Client: The target is an ATP-citrate synthase/succinyl-CoA ligase C-terminal domain-containing protein from a marine sediment metagenome.

Target sequence: MERKGRQIGVTYVELDGDIGIIASGAGAGLATMDILGQRLRPANFLETGGAITADLLYQVMDLVLQKKGLKAVFINLFGGINPIHEGAKGIVRYIEEYQPTIPIVAKVVGNRQEETKDILEKHGVRAVTEAATEKGVEQLISLLEQRT

Starting binder: DPESREEAVRLYLKFRRRLGGNVDPETFARIAADIFYDYLRDNPDVSPERVIDIASAIIDGYAEVYHVDLTLDRFKSFFGLSSDEELYDFLRRN

Folding the sequences together gives this model.
């Protein structure tokens, strides 16, 4: 999986937990791993760098969801000038093709964030637009508690 | 290199354990400098550009976790440094 991450232009580091992480940058990736890791067990670190496209996020979803035993996926989409709504189209394309059954939560902050939230929610992604990553992690914990 | 990719994550986690919580920017800067000094002693072949990129990512991650106004530029100016090259040299020797 780490070699495949390099081939598509992302950094993937395998960890020993069960919550998949996708983040739109190295700082956001470290922060997400930190905040989420205080209450849950990250399955991986992943950051895309700054350039978000639909094709990239489709391939990132495919990569992350290859790990067996995932309980959920947390996505941190942050972009001042990057088109986060284009990344969301890739996530939606993956969901339409593979219909994953585990919860997916996305933090969506940046230009066109309300459009991006609407796109994701229409396809079963719990989307939050609060800047504090803790709020997205709270939503994920709530969804995981409902499945017991 | 799997070990190289994991090292940035492990360096961040080591850093976070030493902080023990939110600290003032001066304390953050001192702990970060110590950890990068040890990292560079243990990894002499790592490129200067890679070190700067890792430091920037850690600072940005910390700033997001604790909701503080901290940047790589502010980190450099705490040590009286005006360039990435000066920062790299400082981290290697401190």
């Amino acid at each position: 999986m780490e070699r495949k991450g390099r081939q598509i232009g992302v950094t993937y580091v395998e960890l020993d937990g069960d919550i998949g992480i996708i983040a739109s940058g190295a700082g956001a990736g470290l922060a997400t791993m930190d905040i989420l890791g205080q209450r849950l067990r990250p399955a991986n670190f992943l950051e895309t760098g700054g350039a978000i496209t639909a094709d990239l996020l489709y391939q990132v979803m495919d990569l992350v969801l290859q790990k067996k035993g995932l309980k959920a996926v947390f996505i941190n989409l942050f972009g001042g000038i990057n088109p986060i709504h284009e990344g969301a189209k890739g996530i939606v394309r993956y969901i339409e093709e593979y219909q994953p059954t585990i919860p997916i939560v996305a933090k969506v902050v940046g230009n066109r964030q309300e459009e991006t939230k609407d796109i994701l929610e229409k396809h079963g992604v719990r989307a939050v637009t609060e800047a504090a990553t803790e709020k997205g992690v709270e939503q994920l914990i709530s969804l995981l508690e409902q499945r017991t | 290199d799997p070990e190289s990719r994991e090292e940035a994550v492990r360096l961040y986690l080591k850093f976070r354990r030493r902080l023990g919580g939110n600290v003032d920017p001066e304390t953050f800067a001192r702990i970060a400098a110590d950890i990068f000094y040890d990292y560079l002693r243990d990894n002499p072949d790592v490129s200067p550009e890679r070190v700067i990129d890792i430091a920037s990512a850690i600072i940005d991650g910390y700033a997001e976790v604790y909701h503080v106004d901290l940047t790589l530029d502010r980190f450099k100016s705490f040590f009286g440094l005006s360039s990435d090259e000066e920062l790299y040299d400082f981290l290697r020797r401190n």

Consultant: Every structure and binding effect here is a computer prediction, not a measurement.

Client: What happens with glutamine in place of Ala57, in the binder's third helix?

Consultant: It underperforms the reference, our starting design, by a wide margin in silico. Ala57 rests against the target's Ala26, whereas the mutant has no reliable binding pose. A longer, polar side chain probably doesn't fit there.

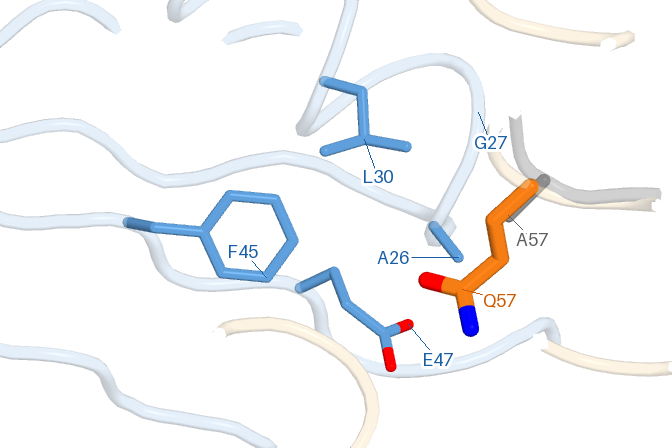
Glutamine in place of Ala57, overlaid on the reference pose, with the old side chain gray, the new one orange and target residues including Ala26 and Gly27 blue. The close-ups each come from a single predicted structure, whose polar contacts are dashed; the text goes by what most predictions agree on, which may be fewer bonds.

Client: And tyrosine in place of Val65, further along that helix?

Consultant: That mutant greatly underperforms in silico. Val65 nestles against Ala31, Asp34 and Ile35 on a target helix. With tyrosine the complex becomes uncertain, suggesting that the ring needs too much room.

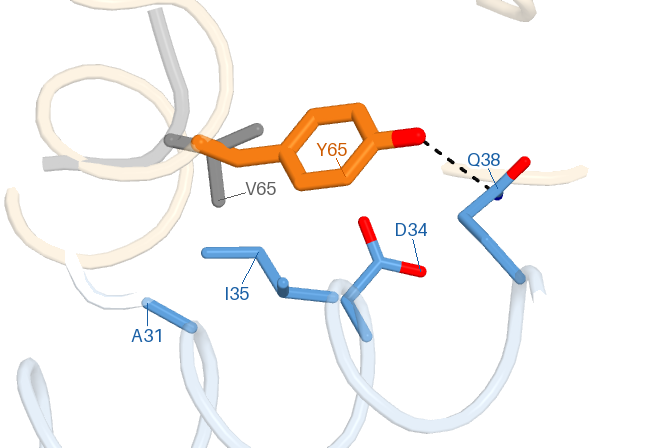
Tyrosine in place of Val65, with target Ala31, Asp34, Ile35 and Gln38.

Client: What about tryptophan in place of Glu6, with threonine in place of Asp60?

Consultant: In silico, the pair falls far below the reference. Glu6, in the first helix, lies against target Val13, near the like-charged Glu2, while Asp60 grazes target Gly27. No convincing pose emerges, and either mutation could be responsible.

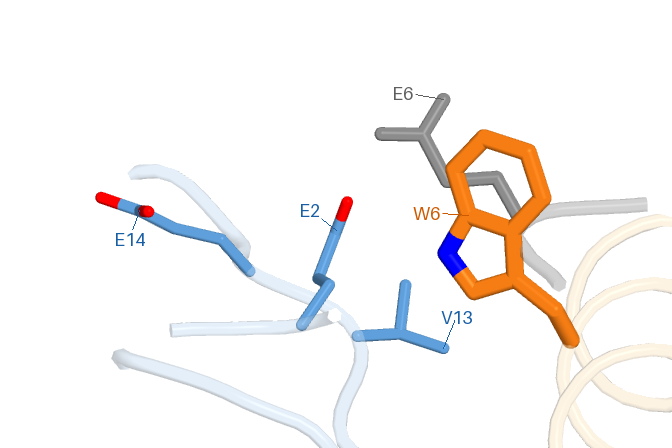
Tryptophan in place of Glu6, overlaid on the reference pose, with target Glu2, Val13 and Glu14.

Client: How does methionine in place of Val65 fare?

Consultant: It underperforms heavily in silico, with no dependable placement on the target. Methionine is hydrophobic and flexible, but perhaps too long for the spot valine fills by target Ala31 and Ile35.

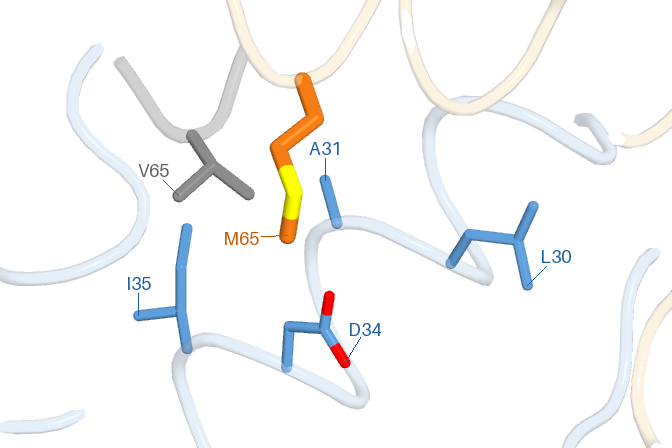
Methionine in place of Val65, with target Leu30, Ala31, Asp34 and Ile35.

Client: And phenylalanine in place of Val65?

Consultant: This also greatly underperforms in silico, and its pose is unresolved. Tyrosine's hydroxyl is therefore unlikely to be the whole problem: all three replacements are larger than valine, which points to limited space.

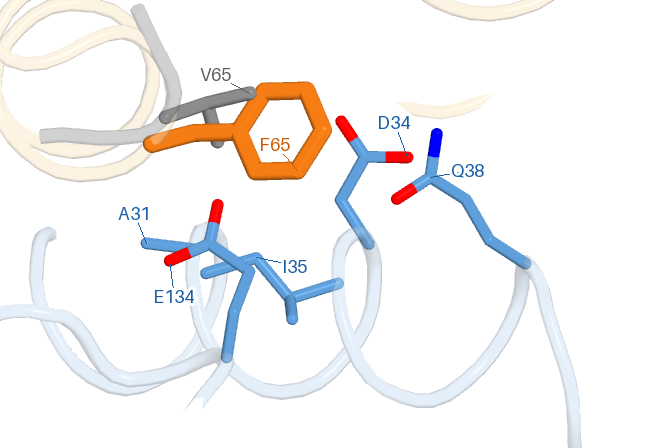
Phenylalanine in place of Val65, with target residues including Ala31, Asp34 and Ile35.

Client: What does leucine in place of Glu64 do?

Consultant: The mutant badly underperforms in silico. Glu64 touches the target's Ala31, forms a salt bridge with its Lys107 and hydrogen-bonds to its Thr133. Leucine yields no trustworthy pose, possibly because it puts a hydrocarbon beside polar groups.

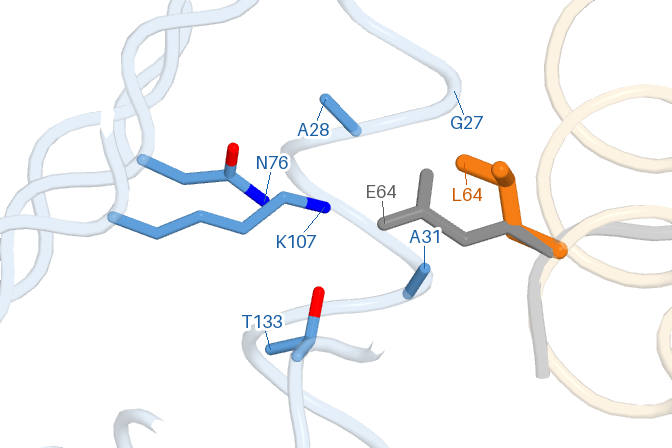
Leucine in place of Glu64, overlaid on the reference pose, with target residues including Ala31, Lys107 and Thr133.

Client: How about glutamate in place of Gly61?

Consultant: In silico it underperforms severely. Gly61 just brushes target Gly27 and Ala31, and the mutant cannot be placed with confidence. Having no side chain may be what lets the two helices approach closely.

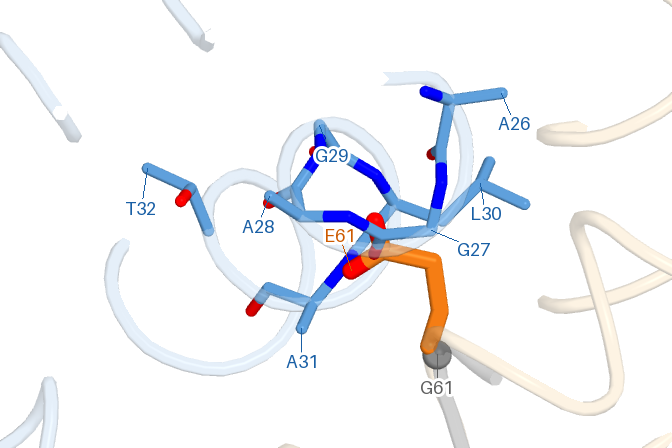
Glutamate in place of Gly61, overlaid on the reference pose, with the target stretch from Ala26 to Thr32.

Client: And leucine in place of Arg5, in the first helix?

Consultant: It outperforms in silico and becomes the reference. Arg5 only skims target Val13, while leucine settles against the target's Thr11, Ala26, Phe45 and Glu47. A compact hydrophobic side chain seems to suit this partly nonpolar patch on the target's strands.

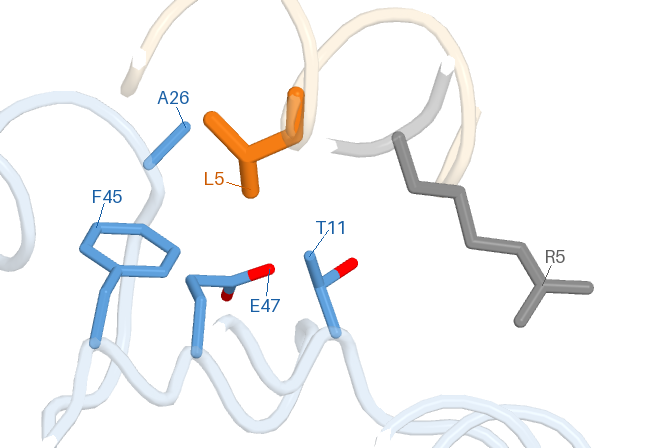
Leucine in place of Arg5, with the old binder overlaid on the new pose, beside target Thr11, Ala26, Phe45 and Glu47.

Client: What comes of valine in place of Leu13?

Consultant: It greatly underperforms the Leu5 reference in silico. Both side chains touch target Met33, but binder Val9 loses target Leu30 and binder Val65 loses target Ile35. New contacts, from binder Arg10 to target Glu2 and binder Tyr12 to Met33, apparently don't compensate. The shorter side chain may shift how the binder sits.

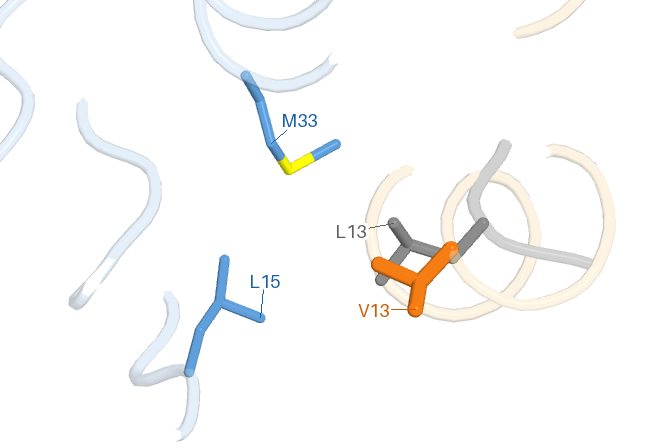
Valine in place of Leu13, with target Leu15 and Met33.

Client: And isoleucine in place of Glu6?

Consultant: That underperforms by a large margin in silico. In the current reference, Glu6 forms a salt bridge with target Arg6 and leans on target Val13. Isoleucine gives up the bridge and hardly reaches Val13, which binder Val9 also loses, although binder His67 gains target Ala132. The charge pairing likely matters.

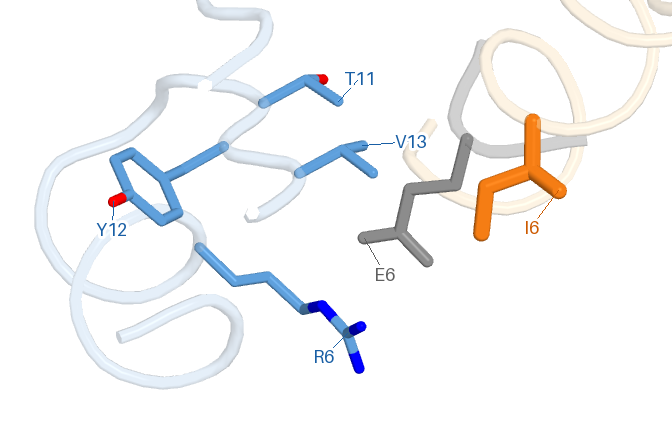
Isoleucine in place of Glu6, with target Arg6, Thr11, Tyr12 and Val13.

Client: What about phenylalanine in place of the binder's Tyr12?

Consultant: In silico, it underperforms drastically. Tyr12 lies against target Leu30 and Asp34 and hydrogen-bonds to the latter. Removing only the hydroxyl leaves no credible pose, implying that this bond helps anchor the binder.

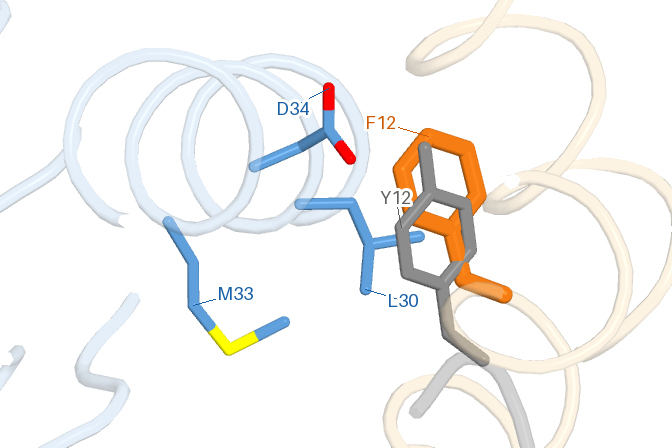
Phenylalanine in place of Tyr12, with target Leu30, Met33 and Asp34.

Client: How does aspartate in place of His67 compare?

Consultant: It underperforms in silico. His67, in a binder loop, lightly touches target Glu134; aspartate makes no lasting contact, perhaps repelled by the like charge. Binder Val9 also loses target Leu30, while binder Arg10 pairs with target Glu2 and binder Glu64 hydrogen-bonds to the backbone of target Ala28.

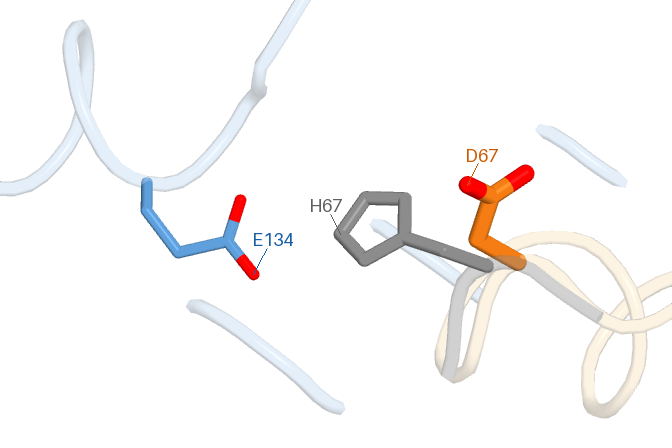
Aspartate in place of His67, with target Glu134.

Client: And methionine in place of Tyr66?

Consultant: This mutant outperforms in silico, so Met66 joins Leu5 in the reference. Neither residue at this third-helix position touches the target consistently. Binder Ala57 regains target Ala26 and binder Val9 loses target Leu30, but the contacts don't explain the improvement.

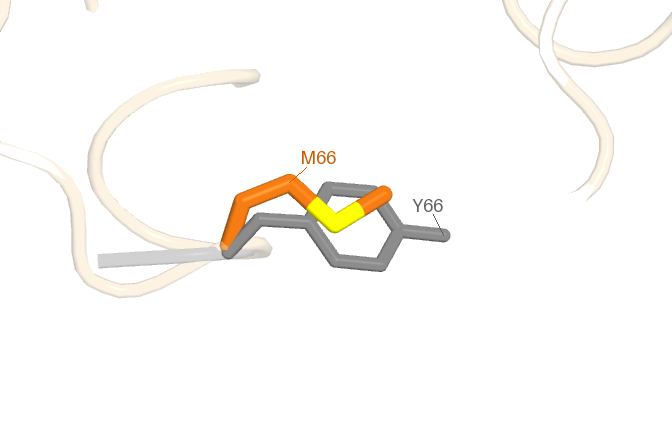
Methionine in place of Tyr66, with no target residue near enough to draw.

Client: What about tyrosine in place of Arg16, with tryptophan in place of Ala57?

Consultant: Together they greatly underperform in silico, leaving the pose in doubt. Tyrosine cannot form Arg16's salt bridge with target Asp34, and tryptophan may crowd target Ala26, as glutamine seems to. Their effects can't be separated.

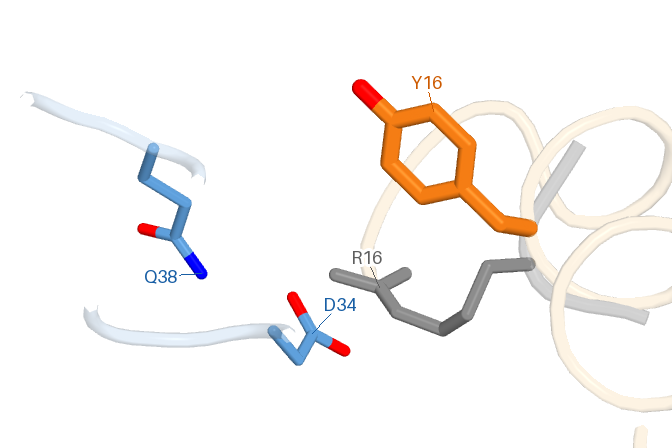
Tyrosine in place of Arg16, overlaid on the reference pose, with target Asp34 and Gln38.

Client: And lysine in place of Leu5, with glutamine in place of Glu6?

Consultant: The combination underperforms in silico. Lysine keeps target Thr11 and Ala26 but loses leucine's contact with Glu47, despite their opposite charges. Glutamine keeps target Val13 but lacks the salt bridge to Arg6, and binder Ala57 slips off Ala26. Either mutation could account for the decline.

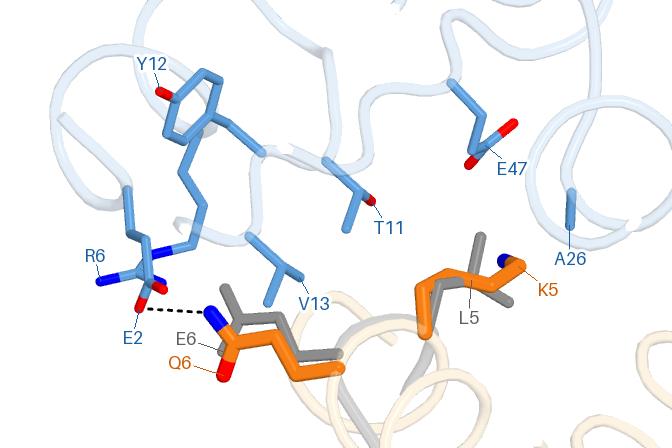
Lysine in place of Leu5 and glutamine in place of Glu6, with target residues including Arg6, Thr11, Val13, Ala26 and Glu47.

Client: What happens with tyrosine in place of Gly61?

Consultant: It underperforms steeply in silico, without a well-defined complex. Gly61 sits lightly against target Gly27, Leu30 and Ala31. Acidic and aromatic replacements fare alike, so lack of room is the likely cause.

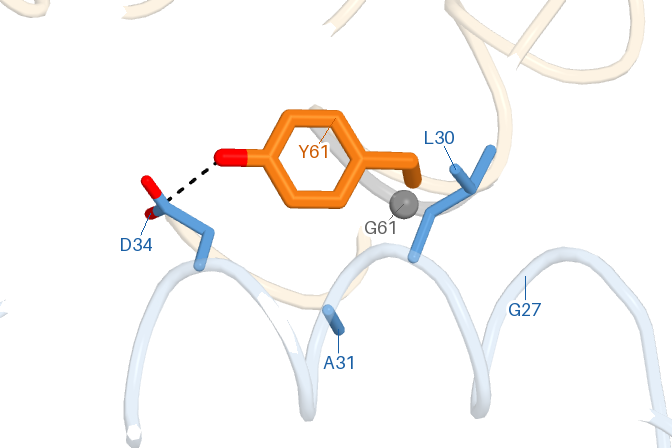
Tyrosine in place of Gly61, with target Gly27, Leu30, Ala31 and Asp34.

Client: And isoleucine in place of Pro2, with glutamine in place of Glu64?

Consultant: In silico this pair outperforms the reference, and both are kept. Pro2 makes a backbone hydrogen bond to target Thr11; isoleucine instead lies against the target's Arg6, Gly9, Val10 and Thr11. Gln64 keeps target Ala31 and adds Ala28, giving up the links to Lys107 and Thr133. Binder Leu5 regains target Phe45, while binder Ala57 loses target Ala26. Neither mutation can be credited alone, but the Lys107 salt bridge appears dispensable here, so leucine's drawback at 64 may be its shape or lack of polarity.

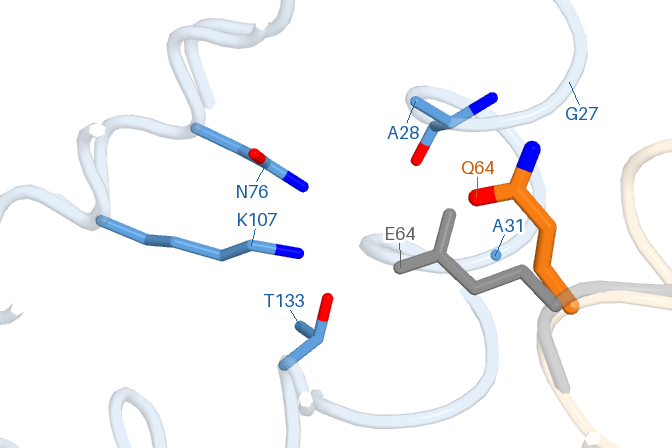
Glutamine in place of Glu64, with target residues including Ala28, Ala31, Lys107 and Thr133.

Client: Which design comes out best overall?

Consultant: The one carrying Ile2, Leu5, Gln64 and Met66. It far outperforms the start in silico, with a confidently predicted interface.

Its sequence: DIESLEEAVRLYLKFRRRLGGNVDPETFARIAADIFYDYLRDNPDVSPERVIDIASAIIDGYAQVMHVDLTLDRFKSFFGLSSDEELYDFLRRN

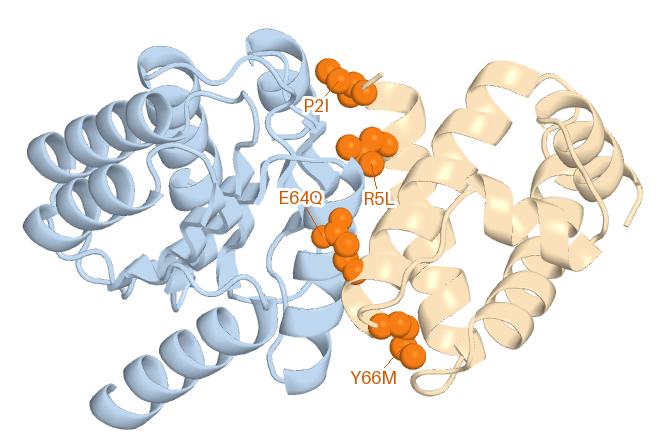
The whole final complex, with the target pale blue, the binder pale orange and side chains that differ from the start as orange spheres.

Client: So what does this target want from a binder?

Consultant: Along the binder's first helix, the predictions favor hydrophobic side chains: Leu5 and Val9 by target Phe45, Leu13 on Met33, and possibly Ile2 by Val10 and Thr11. They also favor polar partners, with Glu3 and Glu6 facing target Arg6, and Tyr12 and Arg16 facing target Asp34.

On the third helix, they favor small residues against the target surface from Ala26 to Ile35: Ala57, Gly61 and Val65. Position 64 seems to want a polar side chain, though not necessarily a charged one, and Met66 is preferred to tyrosine for unclear reasons. The predictions argue against enlarging 57, 61 or 65, shortening Leu13, removing Glu6's charge or Tyr12's hydroxyl, and putting aspartate at 67, beside target Glu134.